The target is a DUF306 domain-containing protein from Alphaproteobacteria, and the chain used here may be a single domain of it.

Target sequence: MTTALMMLAACATNGTGASPTGAASVSTLQEGEWRVENIRGAGVIDNLPATLLFGPDGRLSGNATCNRLIASYTVDGSKLTISPAGTTMMACPPALMDQERKLVDLLGKVSSYSIDHTGALVLTTTSGDKLVARR

Its binding site consists mostly of loops. One stretch runs from Ile45 to Pro49 and presents polar Asn47 beside hydrophobic Leu48. Another, largely nonpolar, runs through Met90, Ala91, Cys92 and Pro93 into a helix bearing Pro94 and Leu96. Thr65 and Cys66 complete the site.

The starting design is a helical minibinder of 66 residues: DSKEVEEFFKILDKFEEIAKKNGLDSALELLKEFREYGKKYKVDDPEQIRSLREMPYQIIRNALNQ

Here is the predicted structure of the unmutated complex.
């Protein structure tokens, strides 16, 4: 329906899709750097964390493990779309490069995000795979 | 080897010693992976060397949880 219905839903129902119950507001997503803990159910390499920073200007930046990453993103409610990431070109040990590829591949497939009750950022892909990050 | 590559291995020596003295076993293992990679992969691009030289510092800093 219309945007007015969404505003009316803020007045008429408390469980509208625009409400962040179970999903965080965009301000929470953008408030700080997220440290990746889990990529598609697999743990991450200790001591060299991957990080994600969602800037208020629609810029995603961070560390993909060895390389810096830069992308654009858009958000609409819980819908999140991330452009193909650019990275710097440092060659690193295979395990680190593998983690970096997994992260970059996942980011390109993200369709939504949420903040769970523990404060973790959960990114979900179109196929239902997840990334978990924390402050 | 160039002076930049020699400096990278000197940095690894220093931080491996720090990791050993502080019982940072997983950090030490990761530093050794970078050492083996540096020997096997000819890293002679100045930009690559500069980036690689920062990795030991980051690894130890993160392991100490500063």
């Amino acid at each position: 329906m219309t945007t007015a219905l969404m505003m009316l839903a803020a007045c008429a129902t408390n469980g509208t899709g625009a409400s962040p119950t179970g999903a965080a507001s965009v301000s929470t997503l953008q408030e700080g750097e997220w440290r990746v803990e889990n990529i598609r159910g697999a743990g991450v390499i200790d001591n060299l964390p991957a990080t994600l920073l969602f800037g208020p200007d629609g810029r995603l930046s961070g560390n993909a493990t060895c390389n810096r990453l830069i992308a654009s993103y858009t958000v609409d409610g819980s819908k999140l779309t991330i452009s193909p990431a650019g990275t710097t070109m440092m060659a690193c040990p295979p395990a680190l490069m593998d983690q970096e590829r997994k992260l970059v591949d996942l980011l390109g497939k993200v369709s939504s995000y949420s903040i769970d009750h523990t404060g973790a950022l959960v990114l979900t892909t179109t196929s239902g795979d997840k990334l978990v990050a924390r402050r | 080897d160039s002076k930049e590559v020699e400096e990278f291995f000197k940095i690894l020596d220093k931080f491996e010693e720090i990791a050993k003295k502080n019982g940072l076993d997983s950090a030490l293992e990761l530093l050794k992976e970078f050492r083996e990679y540096g020997k096997k992969y000819k890293v002679d691009d100045p930009e690559q060397i500069r980036s690689l030289r920062e990795m030991p510092y980051q690894i130890i800093r993160n392991a100490l949880n500063q």

All structures and effects on binding described here are predicted by computation, and none has been measured.

The binder meets the site mainly with its second and third helices. Its Phe34, Tyr37, Leu52 and Met55 cover the nonpolar surface, while Ser26 and Asn62 form hydrogen bonds with target Asn47. Each variant is compared with the reference, the best design so far, which is initially the starting design.

The variant Y37Q/L52M is predicted to weaken binding. In the reference, the ring of Tyr37 on helix 2 lies along target Ala91 to Pro94, and Leu52 on helix 3 touches target Met90. Aromatic rings suit proline surfaces, so glutamine may be a poor substitute, but the variant has no reliable modelled position on the target and the replacements cannot be judged separately.

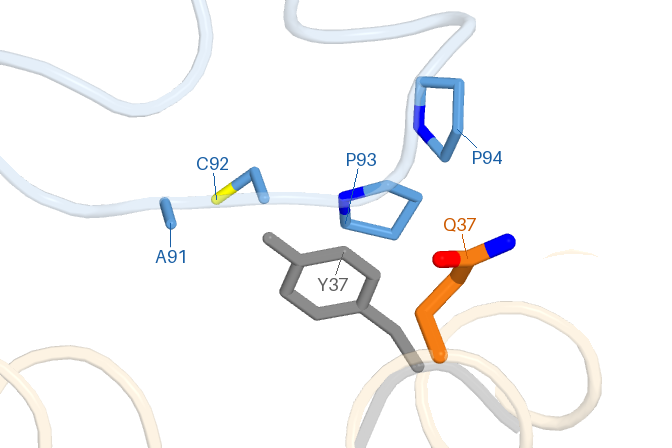
Y37Q is overlaid on the reference pose, with the old side chain in gray, the new one in orange and target Ala91 to Pro94 in blue. These views use one predicted model apiece and draw its polar contacts as dashes; only those that persist from model to model count as bonds in the text.

Q48W, on helix 3, is also predicted to weaken binding. The binder's Gln48 forms a hydrogen bond with the backbone of target Met89, whereas with tryptophan the arrangement of the complex becomes uncertain. A bulky, rigid ring probably cannot approach the backbone as a flexible amide does.

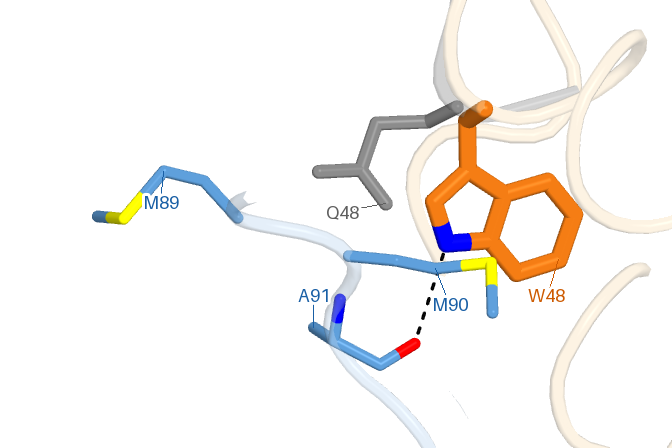
Q48W is shown beside target Met89, Met90 and Ala91.

For L30V/F34Y, the prediction is weaker binding. Both positions lie on helix 2, where Leu30 rests against target Asn47 and Phe34 sits among target Leu48, Cys92, Pro93 and Leu96. Valine has a shorter reach, and tyrosine brings a hydroxyl into nonpolar surroundings. Either could be costly, although the new contacts cannot be assigned with confidence.

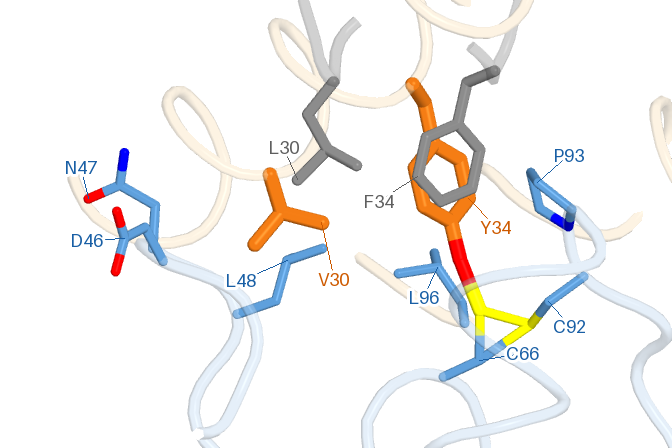
L30V/F34Y is shown with target residues including Asn47, Leu48, Cys92, Pro93 and Leu96.

Together, G38S/Q48N are predicted to weaken binding. Gly38 on helix 2 has no persistent contact with the target, so serine adds a side chain where there is no established interaction, while asparagine shortens the amide side chain that reaches target Met89. No dependable model of the complex emerges, and this pair alone does not reveal which replacement is responsible.

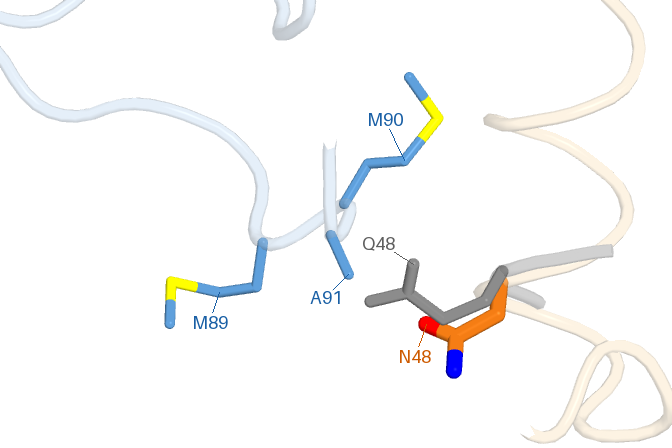
Q48N is shown near target Met89, Met90 and Ala91.

Y37R/L52E is predicted to weaken binding as well. It puts charged side chains where the binder covers target Met90 and the stretch from Ala91 to Pro94. Their placement is unresolved, but these target residues offer no opposite charge, which suggests that nothing repays the cost of removing arginine and glutamate from water.

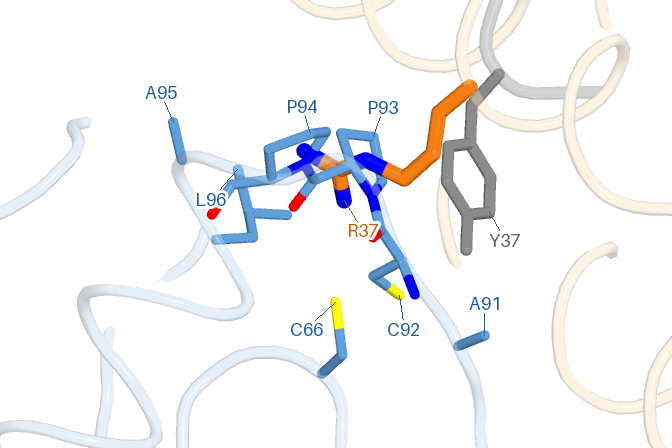
Y37R is overlaid on the reference pose beside target Cys66 and Ala91 to Leu96.

With A27H/S51N, binding is predicted to weaken. Ala27 on helix 2 only grazes target Asn47, and Ser51 on helix 3 lies against target Met90. Both replacements enlarge a small residue at the interface, so crowding is possible, but the model is too uncertain to locate a problem at either position.

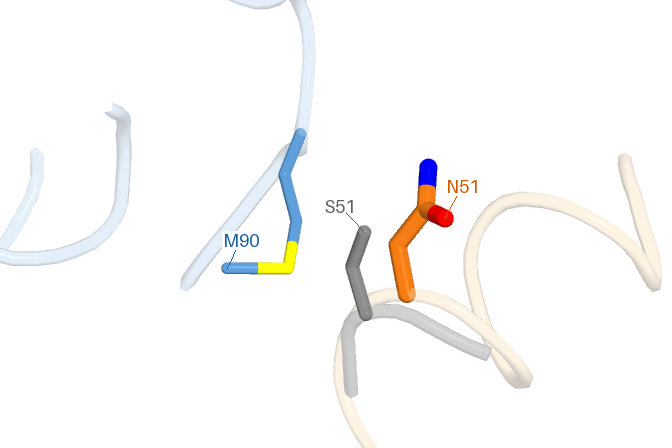
S51N is overlaid on the reference pose next to target Met90.

The combination F34Y/N62I is predicted to weaken binding. It again adds a hydroxyl to the binder's Phe34, and it removes the amide with which Asn62 on helix 3 bonds to the backbone of target Asn47. An isoleucine side chain cannot make that bond. Neither variant containing Tyr34 settles convincingly on the target, though neither tests that replacement alone.

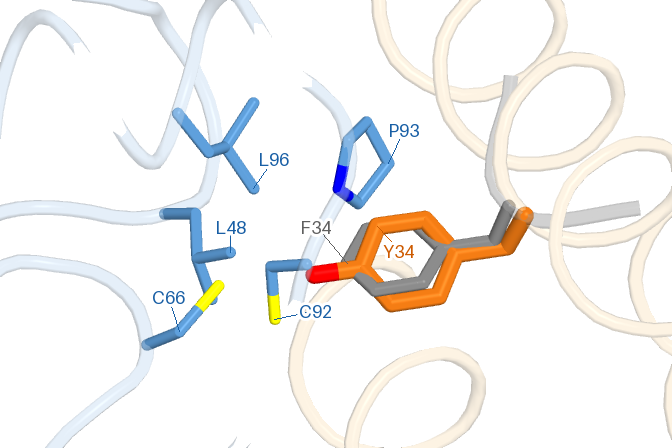
F34Y is overlaid on the reference pose among target Leu48, Cys66, Cys92, Pro93 and Leu96.

On its own, F34V is predicted to weaken binding. The phenylalanine ring bridges target Leu48 on one side of the site and Cys92, Pro93 and Leu96 on the other, and without it no clear binding geometry is found. Valine is hydrophobic too, but it is probably too short to span this gap and is less favorable in a helix.

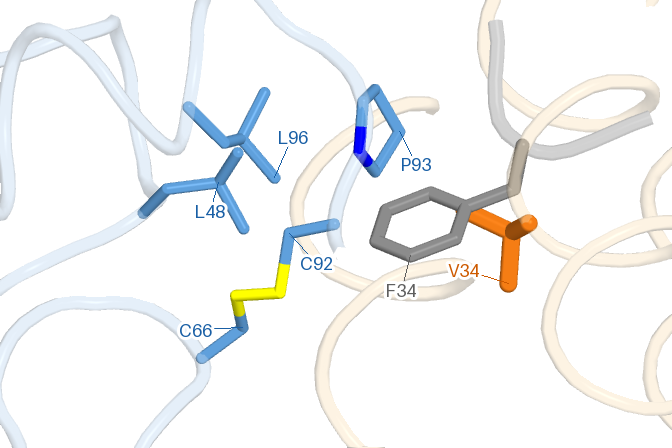
F34V is shown among target Leu48, Cys66, Cys92, Pro93 and Leu96.

L52N likewise gives a prediction of weaker binding. The binder's Leu52 makes a nonpolar contact with target Met90, while the position of the asparagine cannot be established. A small polar amide is likely a poor partner for methionine, an inference consistent with the earlier variant carrying glutamate here.

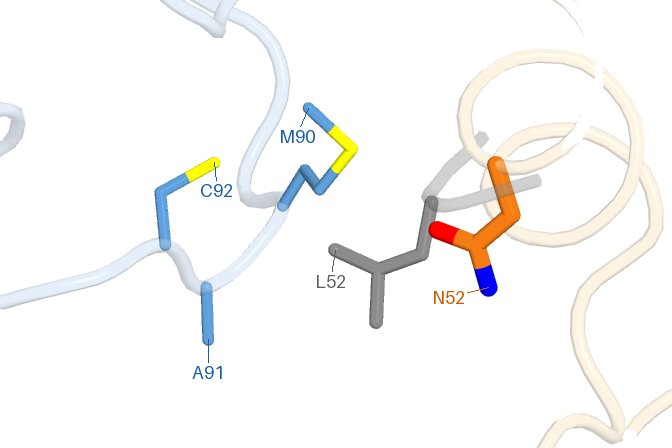
L52N is shown beside target Met90, Ala91 and Cys92.

On its own, Q48N is predicted to strengthen binding, and this variant becomes the reference. The side chain trades its hydrogen bond to the backbone of target Met89 for one to the backbone of Ala91, against which it also rests. Elsewhere, binder Leu30 and Ile59 gain contact with target Leu48, so the shorter amide may let the helices sit more snugly. The result also implicates Ser38 in the outcome of G38S/Q48N, at least in that combination.

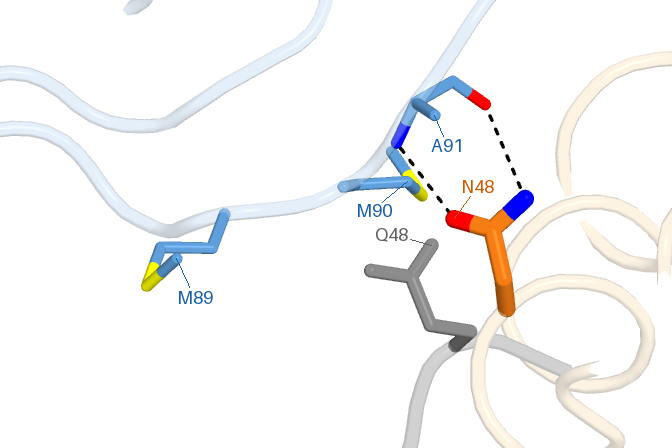
Q48N is shown near target Met89, Met90 and Ala91.

Adding F8Y is predicted to strengthen binding further, and it is carried forward with Q48N. Position 8 lies on helix 1, and neither ring makes a lasting contact with the target. The interface changes on helix 3 instead, where Leu52 and Met55 now reach target Cys92. A small adjustment of the helical bundle is conceivable, but no direct contact explains the gain.

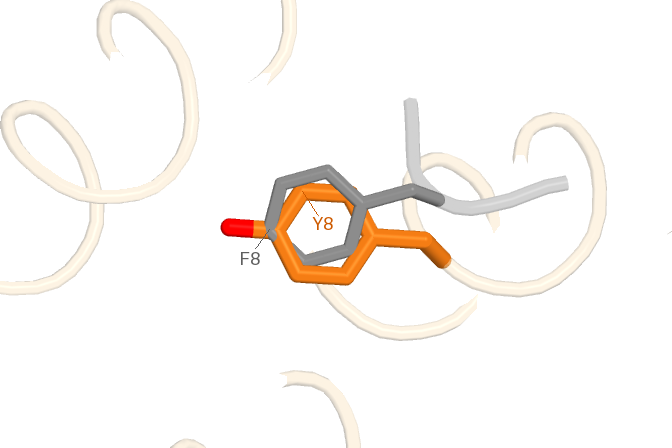
F8Y is shown with no target residue close enough to be drawn.

N48H/I59H is predicted to weaken binding greatly. In the reference, these helix 3 positions hold different parts of the site, with Asn48 bonded to the backbone of target Ala91 and Ile59 against target Leu48. Histidine may both disturb the geometry of that bond and be too polar for the leucine. The variant cannot be placed reliably, and the share of each replacement is unknown.

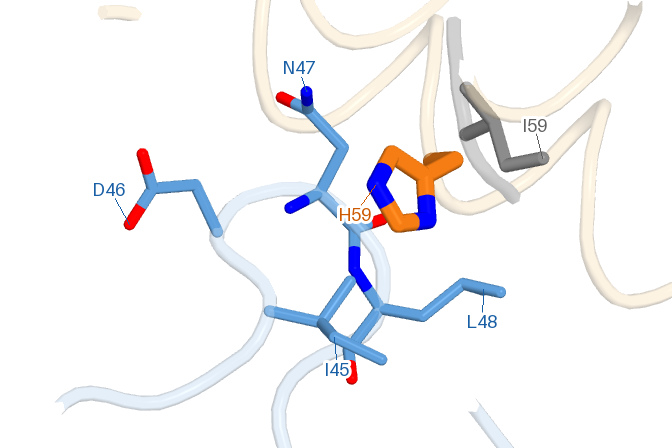
I59H is overlaid on the reference pose beside target Ile45 to Leu48.

The pair E47D/S51N is predicted to strengthen binding, and both replacements join the reference. On helix 3, Asp47 brushes target Met90, whereas Glu47 has no regular partner on the target. Asn51 keeps the serine's contact with Met90, and binder Tyr37 loses touch with target Ala91. A better fit around Met90 is possible, but these modest shifts do not clearly explain the gain or assign it to either replacement. The earlier loss with A27H/S51N evidently does not rule out asparagine at position 51.

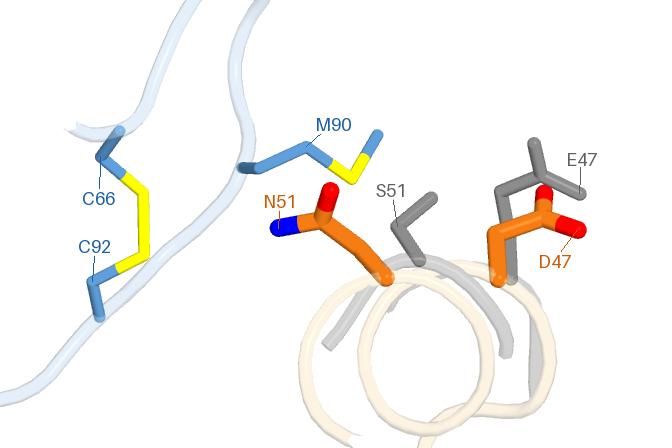
E47D/S51N is shown with target Cys66, Met90 and Cys92.

Y37W/M55L is predicted to weaken binding by a wide margin. Trp37 gains contact with target Ala91 and a hydrogen bond to the backbone of Cys92, but gives up Pro94. Leu55 on helix 3 keeps target Leu48 and exchanges Cys92 for Met90. Binder Asn48 and Leu52 also pick up Met90, while Leu52 leaves Cys92 and Leu30 leaves target Leu48. The new interactions apparently fail to compensate for those displaced.

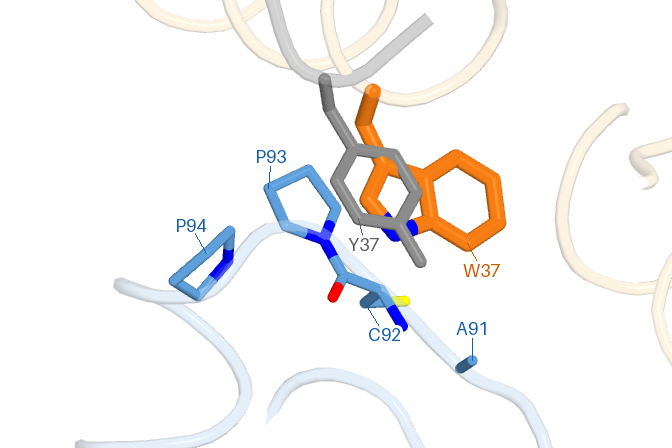
Y37W is shown against target Ala91, Cys92, Pro93 and Pro94.

For L24F/Y37W, much weaker binding is again predicted. Position 24, in a binder loop, makes no sustained target contact as either leucine or phenylalanine. Trp37 once more touches target Ala91 in place of Pro94, and binder Leu52 gains target Met90. The repeated pattern casts suspicion on tryptophan, although an effect of Phe24 on the binder's fold cannot be excluded.

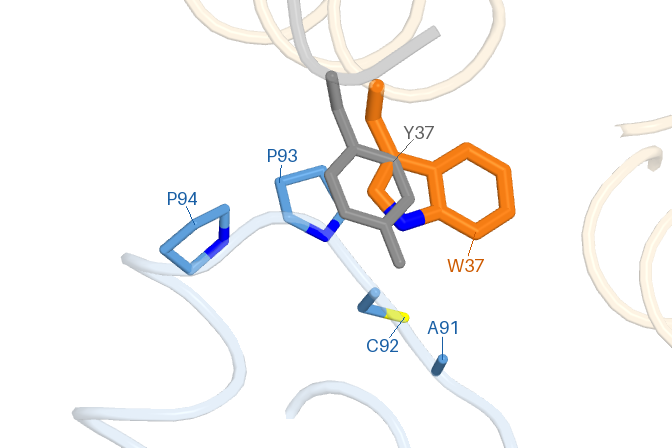
Y37W is shown alongside target Ala91 to Pro94.

By itself, M55L is predicted to weaken binding sharply. Methionine reaches both Leu48 and Cys92 of the target, whereas leucine retains only Leu48. The effect spreads to helix 2, where Phe34 loses target Leu48 and Tyr37 loses target Pro94. Since both side chains are hydrophobic, shape is the likely cause: the longer, unbranched methionine seems to fit between the target loops in a way that leucine cannot.

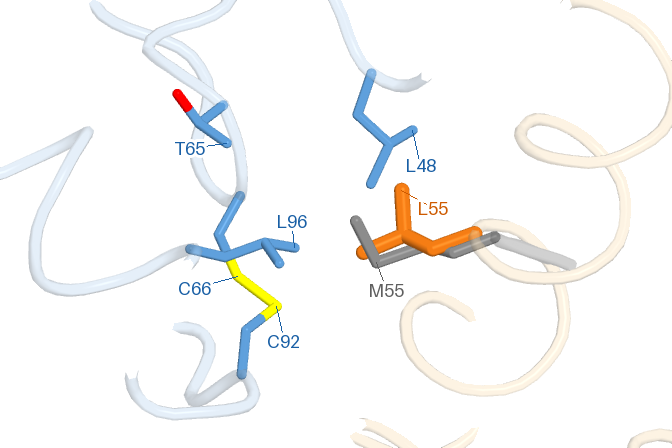
M55L is shown among target Leu48, Thr65, Cys66, Cys92 and Leu96.

The single replacement Y37W is predicted to weaken binding greatly, so the reference stands. As in both paired variants, tryptophan covers target Ala91, Cys92 and Pro93 but misses Pro94, and binder Leu52 gains target Met90. This replacement is therefore sufficient for a large predicted loss, probably because the bigger ring cannot lie along the adjacent prolines as tyrosine does.

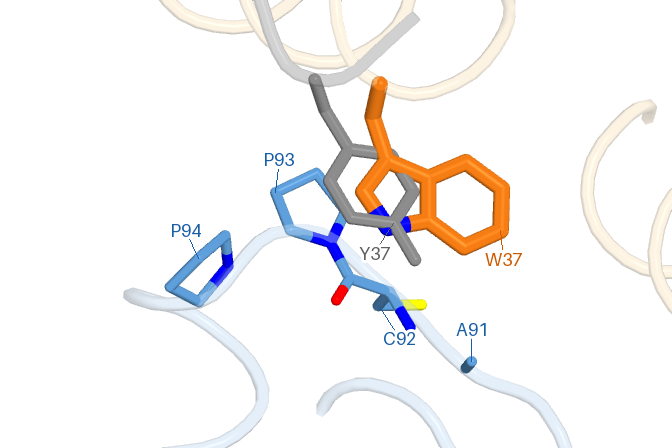
Y37W is shown next to target Ala91, Cys92, Pro93 and Pro94.

The best design overall carries F8Y/E47D/Q48N/S51N. It is predicted to bind far more strongly than the starting design, and its interface is modelled with confidence.

Final sequence: DSKEVEEYFKILDKFEEIAKKNGLDSALELLKEFREYGKKYKVDDPDNIRNLREMPYQIIRNALNQ

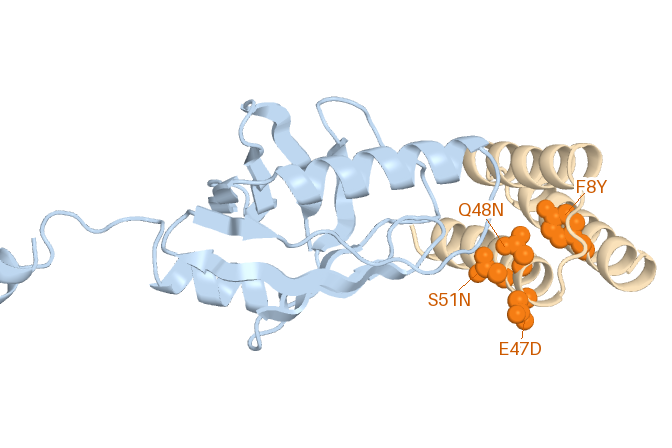
The whole final complex is shown with the target in pale blue, the binder in pale orange and the side chains that differ from the start as orange spheres.

Against this target, the predictions favor a closely fitted nonpolar center. On the binder, Phe34 spans target Leu48, Pro93 and Leu96, Tyr37 follows target Cys92 to Pro94, and flexible Met55 links target Leu48 with Cys92. Aliphatic side chains support them, with Leu30 on target Ile45 and Leu48, Ile59 on Leu48, and Leu52 on Cys92.

Around this center, they favor short polar side chains. Binder Ser26 and Asn62 form hydrogen bonds with target Asn47, and Asn48 bonds to the backbone of target Ala91. Binder Asp47 and Asn51 are favored as a pair near target Met90, and Tyr8 appears to help indirectly.

The clearest replacements to avoid, each predicted to weaken binding alone, are valine at binder position 34, tryptophan at 37 or 48, asparagine at 52 and leucine at 55. Charges at 37 and 52, tyrosine at 34, serine at 38 and histidines at 48 and 59 are disfavored on the evidence of combinations only. In these models, hydrophobic character alone is not enough at the center of the site, and a side chain also needs the length and shape to match the target's loops.